# Design review: a nanobody against a peptidylprolyl isomerase

Target, a eukaryotic peptidylprolyl isomerase: MGVTVQQITPGNGQTYPKKGQVVVVHYTGTLENGQKFDSSRDRGQPFKFRIGHQEVIKGWDEGVAKMSIGERAILTCSPDYGYGAIGYPGVIPPNAKLIFDVELIKLE

Starting nanobody, numbered sequentially along the chain: QLQLVESGGGLVQAGGSLRLSCTASGSVYDMGWFRQGPGKEREFVAYILWENGNTYYADSVKGRFTISRDNAKNTLYLQMNSLKSEDTAVYYCAARESIVSTKRVWGKGTRVTVSS

A model of the two together, with the target as the first chain:
């Protein structure tokens, strides 16, 4: 239960997001069966959010906070850290585990 | 900041039609329409997934309302036909920038009044 962070590429190991900072990421999200449901990389525009303020699903608020600048990692979010029993109609089924390939580009 | 600018509301007789428009200032994952009638909670009307164009409707509007988008103009439309008095509401354009966003960006709303 929760979120796990599996590093692919190390970041700088020193600069981690703090609550209230704006983080800039690229990501690709997939279901357990490998089906992609969203990607900022496909849009060609990084995604920004203010970490620790519930602007994003819980798995991201907690998981991205564990990444340093430049890191690329796989975040695996249990359903309650994602969209829970409700899901996202037409995209995320109920009780789905979510898998995100996330790159932490910078803090602003 | 993503901004949504709505237009098209007005007064219309029952059985008539209106078309609402909403232009977004940036990239969106989905866009949709919600409405709030007098003394009621805001309720879902319809939304569209921006990339593939797939649409979803509330049961109360199926067959009468059509949501669509124009990718080149970054504009969302709601064609409302066979309007009923119970469709009277402030209609809000809403958008999400990403699947992971928990908050929607909202427009100011446009009033639709259906008279008998």
């Amino acid at each position: 239960m929760g979120v796990t962070v599996q590093q692919i590429t190390p970041g700088n190991g020193q600069t981690y997001p703090k609550k209230g900072q704006v983080v800039v990421v690229h990501y690709t999200g997939t279901l357990e069966n490998g089906q992609k449901f969203d990607s900022s990389r496909d849009r060609g525009q990084p995604f920004k959010f203010r970490i620790g303020h519930q602007e994003v699903i819980k798995g991201w608020d907690e998981g991205v906070a564990k990444m340093s600048i430049g890191e690329r990692a796989i975040l695996t979010c249990s359903p309650d850290y994602g969209y829970g029993a409700i899901g996202y109609p037409g995209v995320i089924p109920p009780n789905a585990k979510l898998i995100f390939d996330v790159e932490l580009i910078k803090l602003e | 900041q993503l901004q949504l600018v709505e237009s098209g509301g007005g007064l219309v007789q029952a059985g008539g039609s209106l078309r609402l428009s909403c232009t977004a200032s940036g990239s969106v994952y989905d866009m949709g329409w919600f409405r709030q009638g007098p003394g009621k909670e805001r309720e879902f009307v319809a939304y569209i997934l921006w990339e593939n164009g797939n649409t979803y409707y509330a049961d109360s509007v199926k067959g009468r309302f059509t949501i669509s988008r124009d990718n080149a103009k970054n504009t969302l439309y709601l064609q409302m036909n066979s309007l009923k008095s119970e469709d009277t509401a402030v209609y809000y354009c809403a958008a999400r920038e990403s699947i992971v966003s928990t908050k929607r960006v909202w427009g100011k709303g446009t009033r639709v009044t259906v008279s008998s």

All structures and binding effects described here are computed predictions, not measurements.

## The CDR3 loop and the aromatic pocket

Variant 1, p.Glu51Ser + p.Arg96Gln + p.Ser98Gly + p.Ile99Leu, is inferior by the score to the starting design, which remains the incumbent. In the binder's CDR3, Gly98 gives up serine's hydrogen bond to target Tyr27 and its packing against Phe47. Gln96 only grazes target Tyr88, where arginine packs. Leu99 keeps isoleucine's contacts, and neither residue at binder position 51 steadily touches the target.

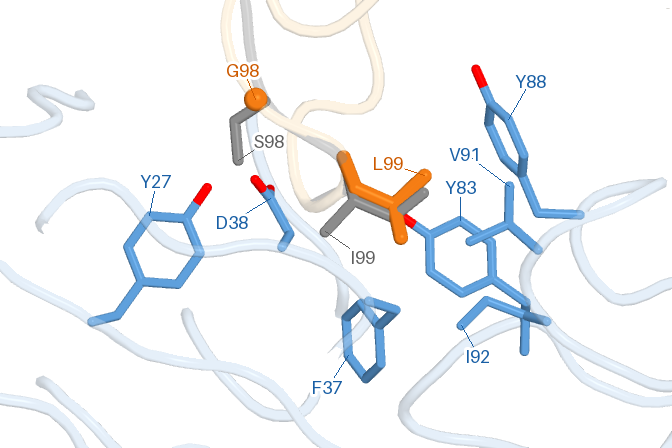
The p.Ile99Leu and p.Ser98Gly swaps, old side chains gray and new orange, with target residues including Tyr27, Phe37 and Tyr83 in blue. In every panel, a dashed line is a polar contact in that particular model; the text goes by what most predictions agree on, which may be fewer bonds.

Variant 2, p.Ser98Gly + p.Ile99Leu, also scores as inferior. Leu99 adds packing against target Tyr83, but the serine contacts disappear again and binder Val100 loses target Val56. This pair is enough to set the design back, though the share of each swap is unknown.

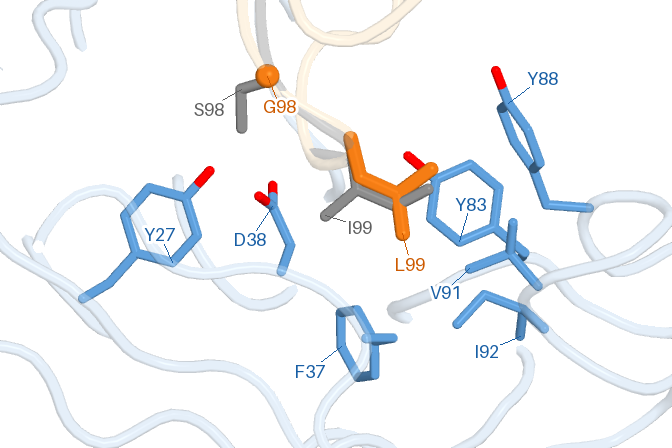
The p.Ser98Gly + p.Ile99Leu pair beside target Tyr27, Asp38 and Tyr83.

With p.Ile99Phe alone, variant 3 is inferior by the score. Isoleucine lies against target Phe37, Asp38, Tyr88 and Ile92. The ring keeps these and also reaches target Tyr83, Val91, Leu98 and Phe100, while binder Thr102 loses its packing against target Glu55. The contacts do not readily explain the decline.

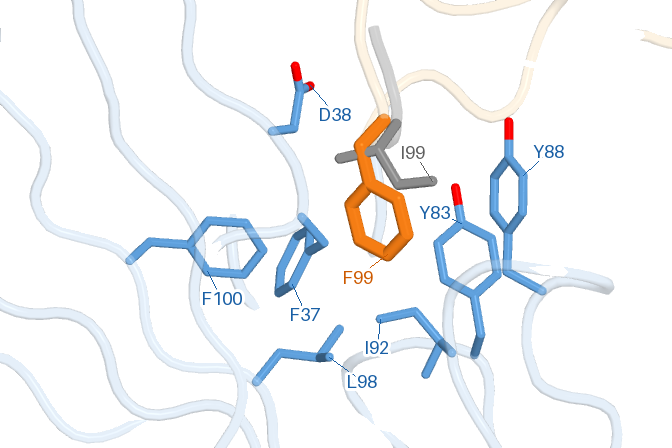
The p.Ile99Phe swap among target Phe37, Tyr83, Leu98 and Phe100.

## CDR1 and the rim around target Tyr88 and Asp38

Variant 4, p.Asp30Leu, is superior by the score and becomes the incumbent. In CDR1, aspartate's hydrogen bond to target Tyr88 gives way to leucine packing against the same residue. A nonpolar neighbor probably suits this aromatic ring better than a carboxylate, which is costly to withdraw from water.

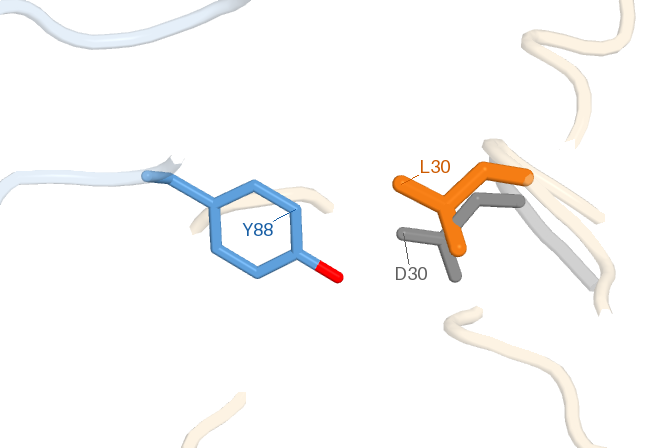
The p.Asp30Leu swap next to target Tyr88.

Variant 5, p.Leu30Asp + p.Glu51Arg + p.Ile99Val + p.Arg104Tyr, is far inferior. Asp30 regains its hydrogen bond to target Tyr88, and the shorter Val99 loses target Val91. Arg51 removes a like-charge pairing with target Asp42 but makes only glancing contacts, and Tyr104 finds no steady partner. Undoing the previous gain and underfilling the pocket may both contribute.

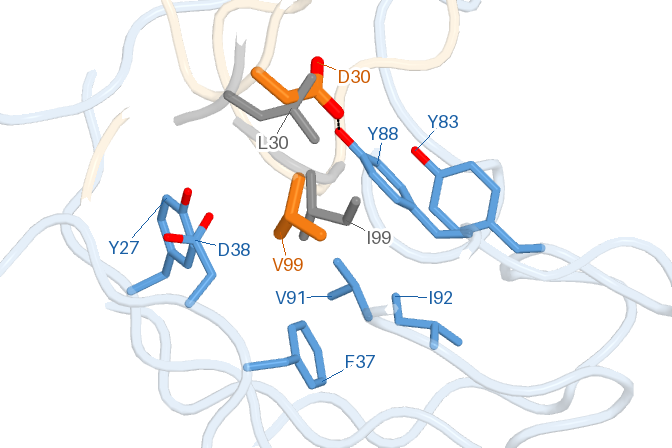
The p.Ile99Val and p.Leu30Asp swaps with target Phe37, Tyr88 and Val91.

By the score, variant 6, p.Tyr29Arg + p.Tyr56Asn, is inferior. Arg29 loses tyrosine's hydrogen bond to the target Phe37 backbone and brings a positive charge near target Arg43. In CDR2, Asn56 gives up both packing and a hydrogen bond with target Gly90. Either swap could be responsible.

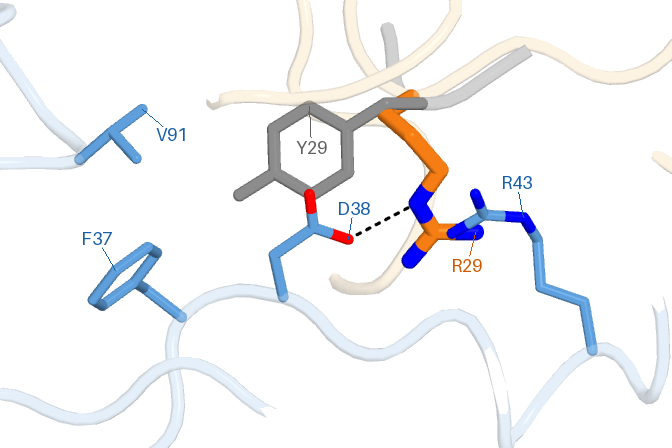
The p.Tyr29Arg swap near target Phe37, Asp38 and Arg43.

Variant 7, p.Tyr29Lys + p.Ile99Trp, scores about level with the incumbent and is not kept. Lys29 also sits near target Arg43, but forms a salt bridge with Asp38. Trp99 retains isoleucine's contacts and adds packing against target Tyr83, while binder Ser98 loses its bond to target Tyr27. Gains and losses may cancel.

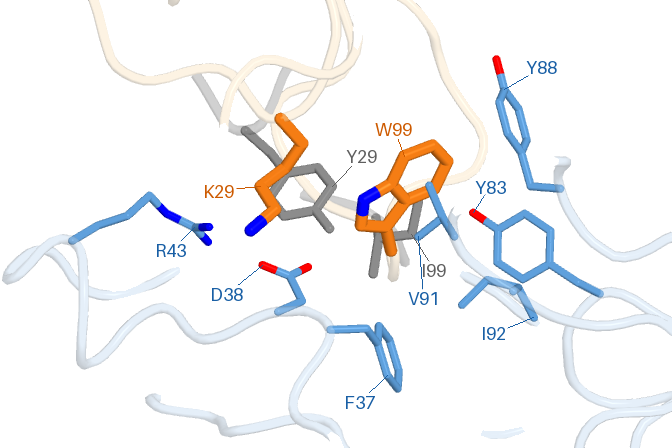
The p.Tyr29Lys + p.Ile99Trp pair with target Asp38, Arg43 and Tyr83.

## The pocket floor and walls

Variant 8, p.Leu49Glu + p.Tyr56Phe + p.Val100Leu + p.Ser101His, proves inferior by the score. Binder Val100 nestles among target Phe47, Ile57, Trp60 and Phe100, and leucine extends this to Tyr27 and Val56. His101 gains packing against target Phe47. However, Glu49 puts a charge against nonpolar target Val91, and Phe56 lacks the hydroxyl that bonds to target Gly90. These costs may outweigh the added packing.

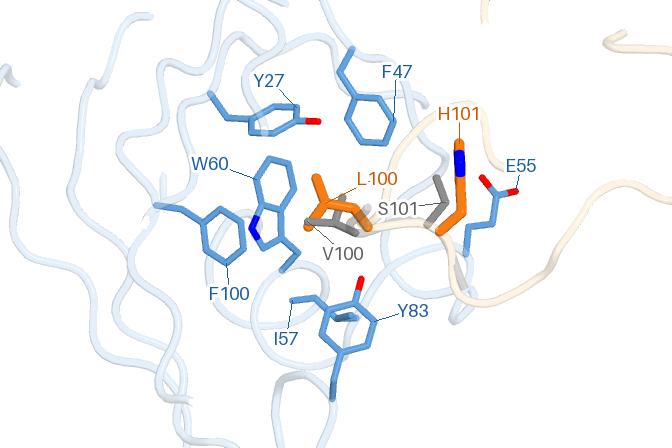
The p.Val100Leu and p.Ser101His swaps with target Phe47, Ile57 and Trp60.

Variant 9, p.Ser98Thr + p.Val100Trp, is inferior by a wide margin. The binder cannot be placed reliably, so there are no new contacts to interpret. Tryptophan may be too bulky for valine's site, although threonine's extra methyl could also disturb the fit near target Tyr27.

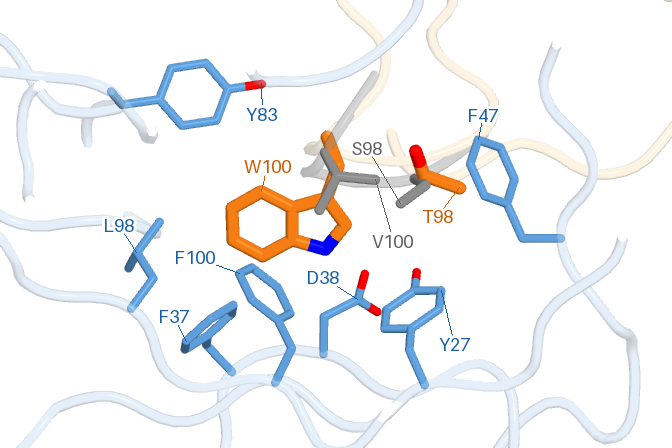
The p.Ser98Thr + p.Val100Trp pair with target Tyr27, Phe47 and Phe100.

Variant 10 combines p.Leu49Ser + p.Ile99Trp + p.Ser101Val + p.Arg104Trp and is far inferior by the score. Ser49 scarcely reaches target Val91, which leucine covers, and binder Val100 loses its packing against target Ile57. Trp99 stays in the pocket, Val101 meets target Phe47, and Trp104 only brushes target Tyr88. Since variant 7 tolerates Trp99, its bulk alone is an unlikely explanation.

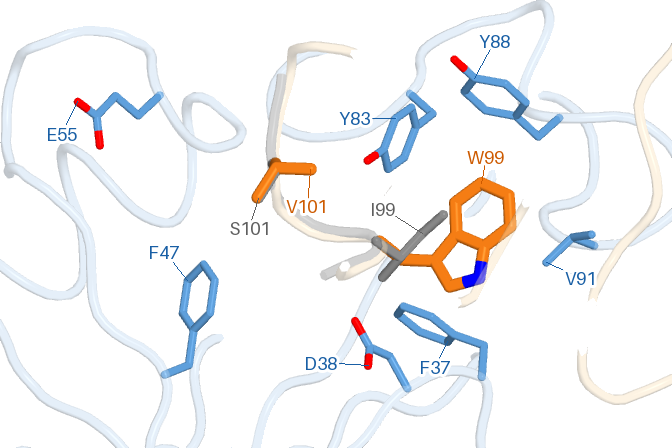
The p.Ile99Trp and p.Ser101Val swaps with target Phe37, Phe47 and Tyr83.

For variant 11, p.Val28Ile + p.Ile99His, the result is again far inferior. No dependable binding arrangement emerges. In the incumbent, Val28 merely skims target Arg43 while Ile99 is closely surrounded, so polar histidine in a largely nonpolar site is the likelier cause.

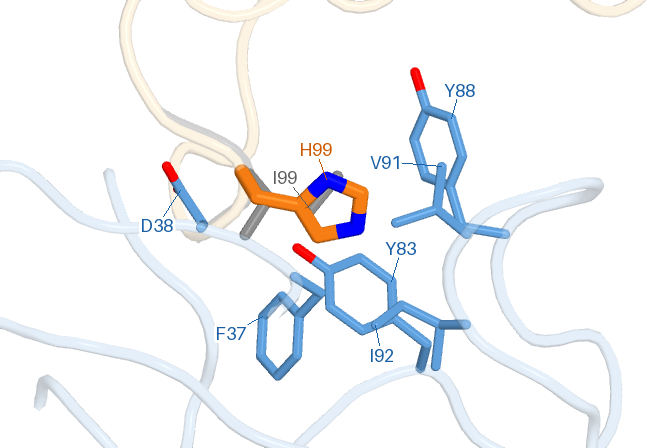
The p.Ile99His swap among target Phe37, Tyr83 and Tyr88.

## Target Tyr88, Phe47 and the pocket between them

Variant 12, p.Tyr29Phe + p.Arg96Lys, is superior by the score and takes over as incumbent. Phe29 still rests against target Asp38 and Val91, and Lys96 against target Tyr88. The old side chains' hydrogen bonds, to the target's Phe37 backbone and Tyr88 respectively, are gone. They appear dispensable, but the contacts do not reveal why the pair helps.

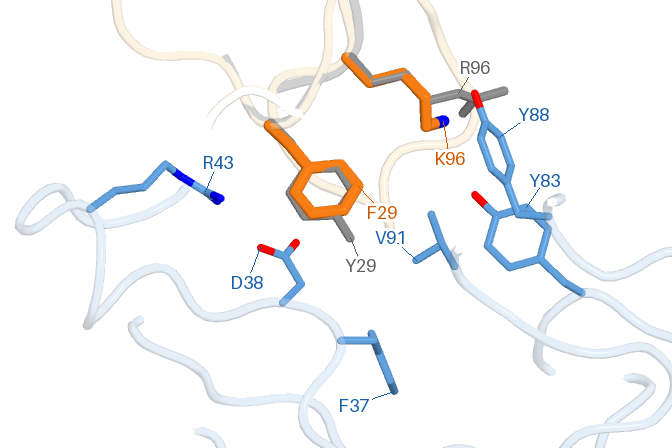
The p.Tyr29Phe + p.Arg96Lys pair near target Phe37, Asp38 and Tyr88.

Against this incumbent, variant 13, p.Leu30Asn + p.Ile99Glu, is far inferior. Asn30 trades packing against target Tyr88 for a hydrogen bond. Glu99 gains a hydrogen bond to target Tyr83 but loses Tyr88 and Val91. The new bonds probably cannot repay the lost nonpolar contact and the burial of a charge.

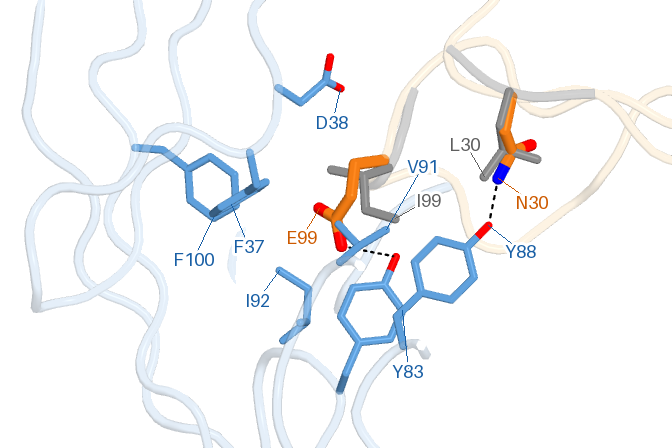
The p.Leu30Asn + p.Ile99Glu pair with target Tyr83, Tyr88 and Val91.

Variant 14, p.Glu51Asn + p.Lys96Ile, leaves the score essentially unchanged, and the incumbent stays. Ile96 lies against target Tyr88 as lysine does, and binder position 51 has no stable contact either way. Neither charge seems essential.

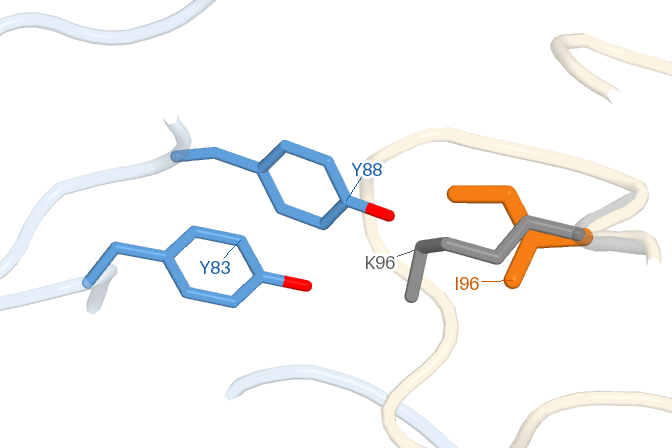
The p.Lys96Ile swap beside target Tyr83 and Tyr88.

Variant 15, p.Val28Ile + p.Glu51Leu + p.Ser101Leu + p.Arg104Tyr, is superior by the score, and all four swaps carry forward. Leu101 adds packing against target Phe47 while preserving the backbone bond to Tyr83. Tyr104 hydrogen-bonds to target Tyr88, which arginine only grazes, though binder Lys96 loses its packing there. Ile28 and Leu51 hardly touch the target. Leu101 and Tyr104 are thus plausible contributors, but neither is tested alone, and Tyr104 makes no such bond in variant 5.

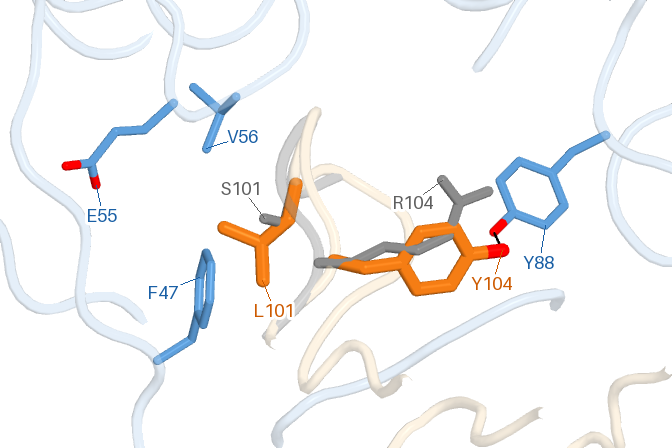
The p.Ser101Leu and p.Arg104Tyr swaps with target Phe47 and Tyr88.

Variant 16, p.Leu49Tyr + p.Glu97Gln + p.Val100Trp + p.Leu101Tyr, is far inferior by the score. Trp100 keeps valine's contacts and adds target Tyr27, while Tyr49 and Tyr101 bond to the target backbone at Phe37 and Lys48. Meanwhile Gln97 loses target Phe47, and binder Thr102 loses packing and a side-chain hydrogen bond with target Glu55. As in variant 9, tryptophan may crowd the pocket, though other swaps accompany it both times.

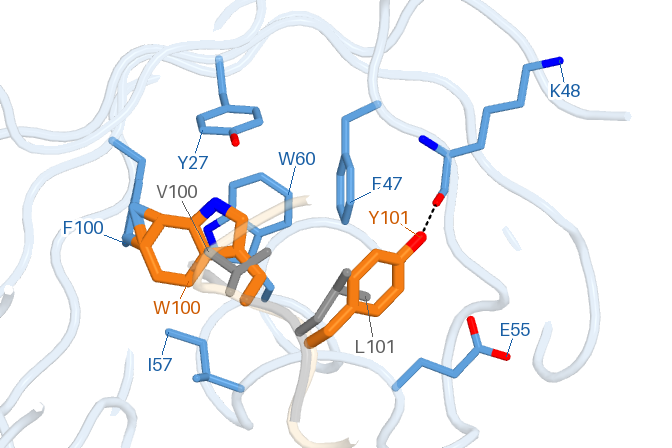
The p.Val100Trp and p.Leu101Tyr swaps with target Phe47, Lys48 and Trp60.

## The whole interface

Variant 15 is the best design, far superior to the start by the score, with a confidently predicted interface. It carries p.Val28Ile + p.Tyr29Phe + p.Asp30Leu + p.Glu51Leu + p.Arg96Lys + p.Ser101Leu + p.Arg104Tyr.

Final sequence: QLQLVESGGGLVQAGGSLRLSCTASGSIFLMGWFRQGPGKEREFVAYILWLNGNTYYADSVKGRFTISRDNAKNTLYLQMNSLKSEDTAVYYCAAKESIVLTKYVWGKGTRVTVSS

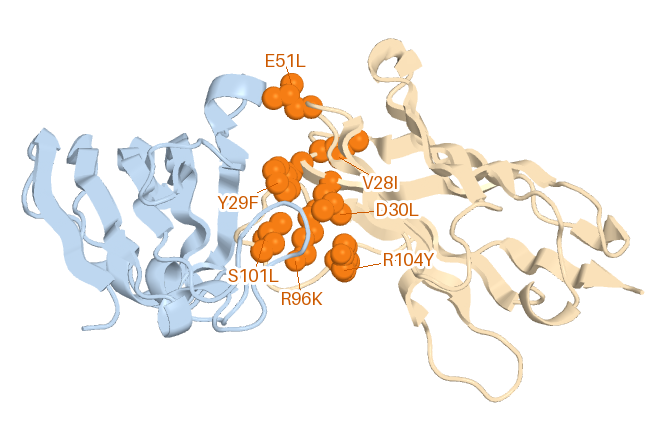
The final complex, target pale blue and binder pale orange, with side chains that differ from the start as orange spheres.

The predictions favor a CDR3 that seats branched, nonpolar Ile99 and Val100 in the aromatic pocket, with backbone hydrogen bonds to target Asp38, Tyr83 and Ile57. Small hydroxyl residues flank them: binder Ser98 bonds to target Tyr27 and Asp38, and binder Thr102 to the target backbone at Gln54 and Glu55.

Around the rim they favor mostly nonpolar cover. Binder Leu30 against target Tyr88 is the only gain isolated by a single swap. Phe29 with Lys96, and Leu101 with Tyr104, are supported only in combinations, while binder Leu49 and Tyr56 remain against the target's Pro89–Val91 loop.

They argue against polar residues at binder position 30, histidine or glutamate at 99, glycine at 98 and tryptophan at 100, mostly on evidence from combined swaps. Extra contacts alone are a poor guide: binder Phe99 touches more of the pocket than isoleucine, yet is predicted to be inferior.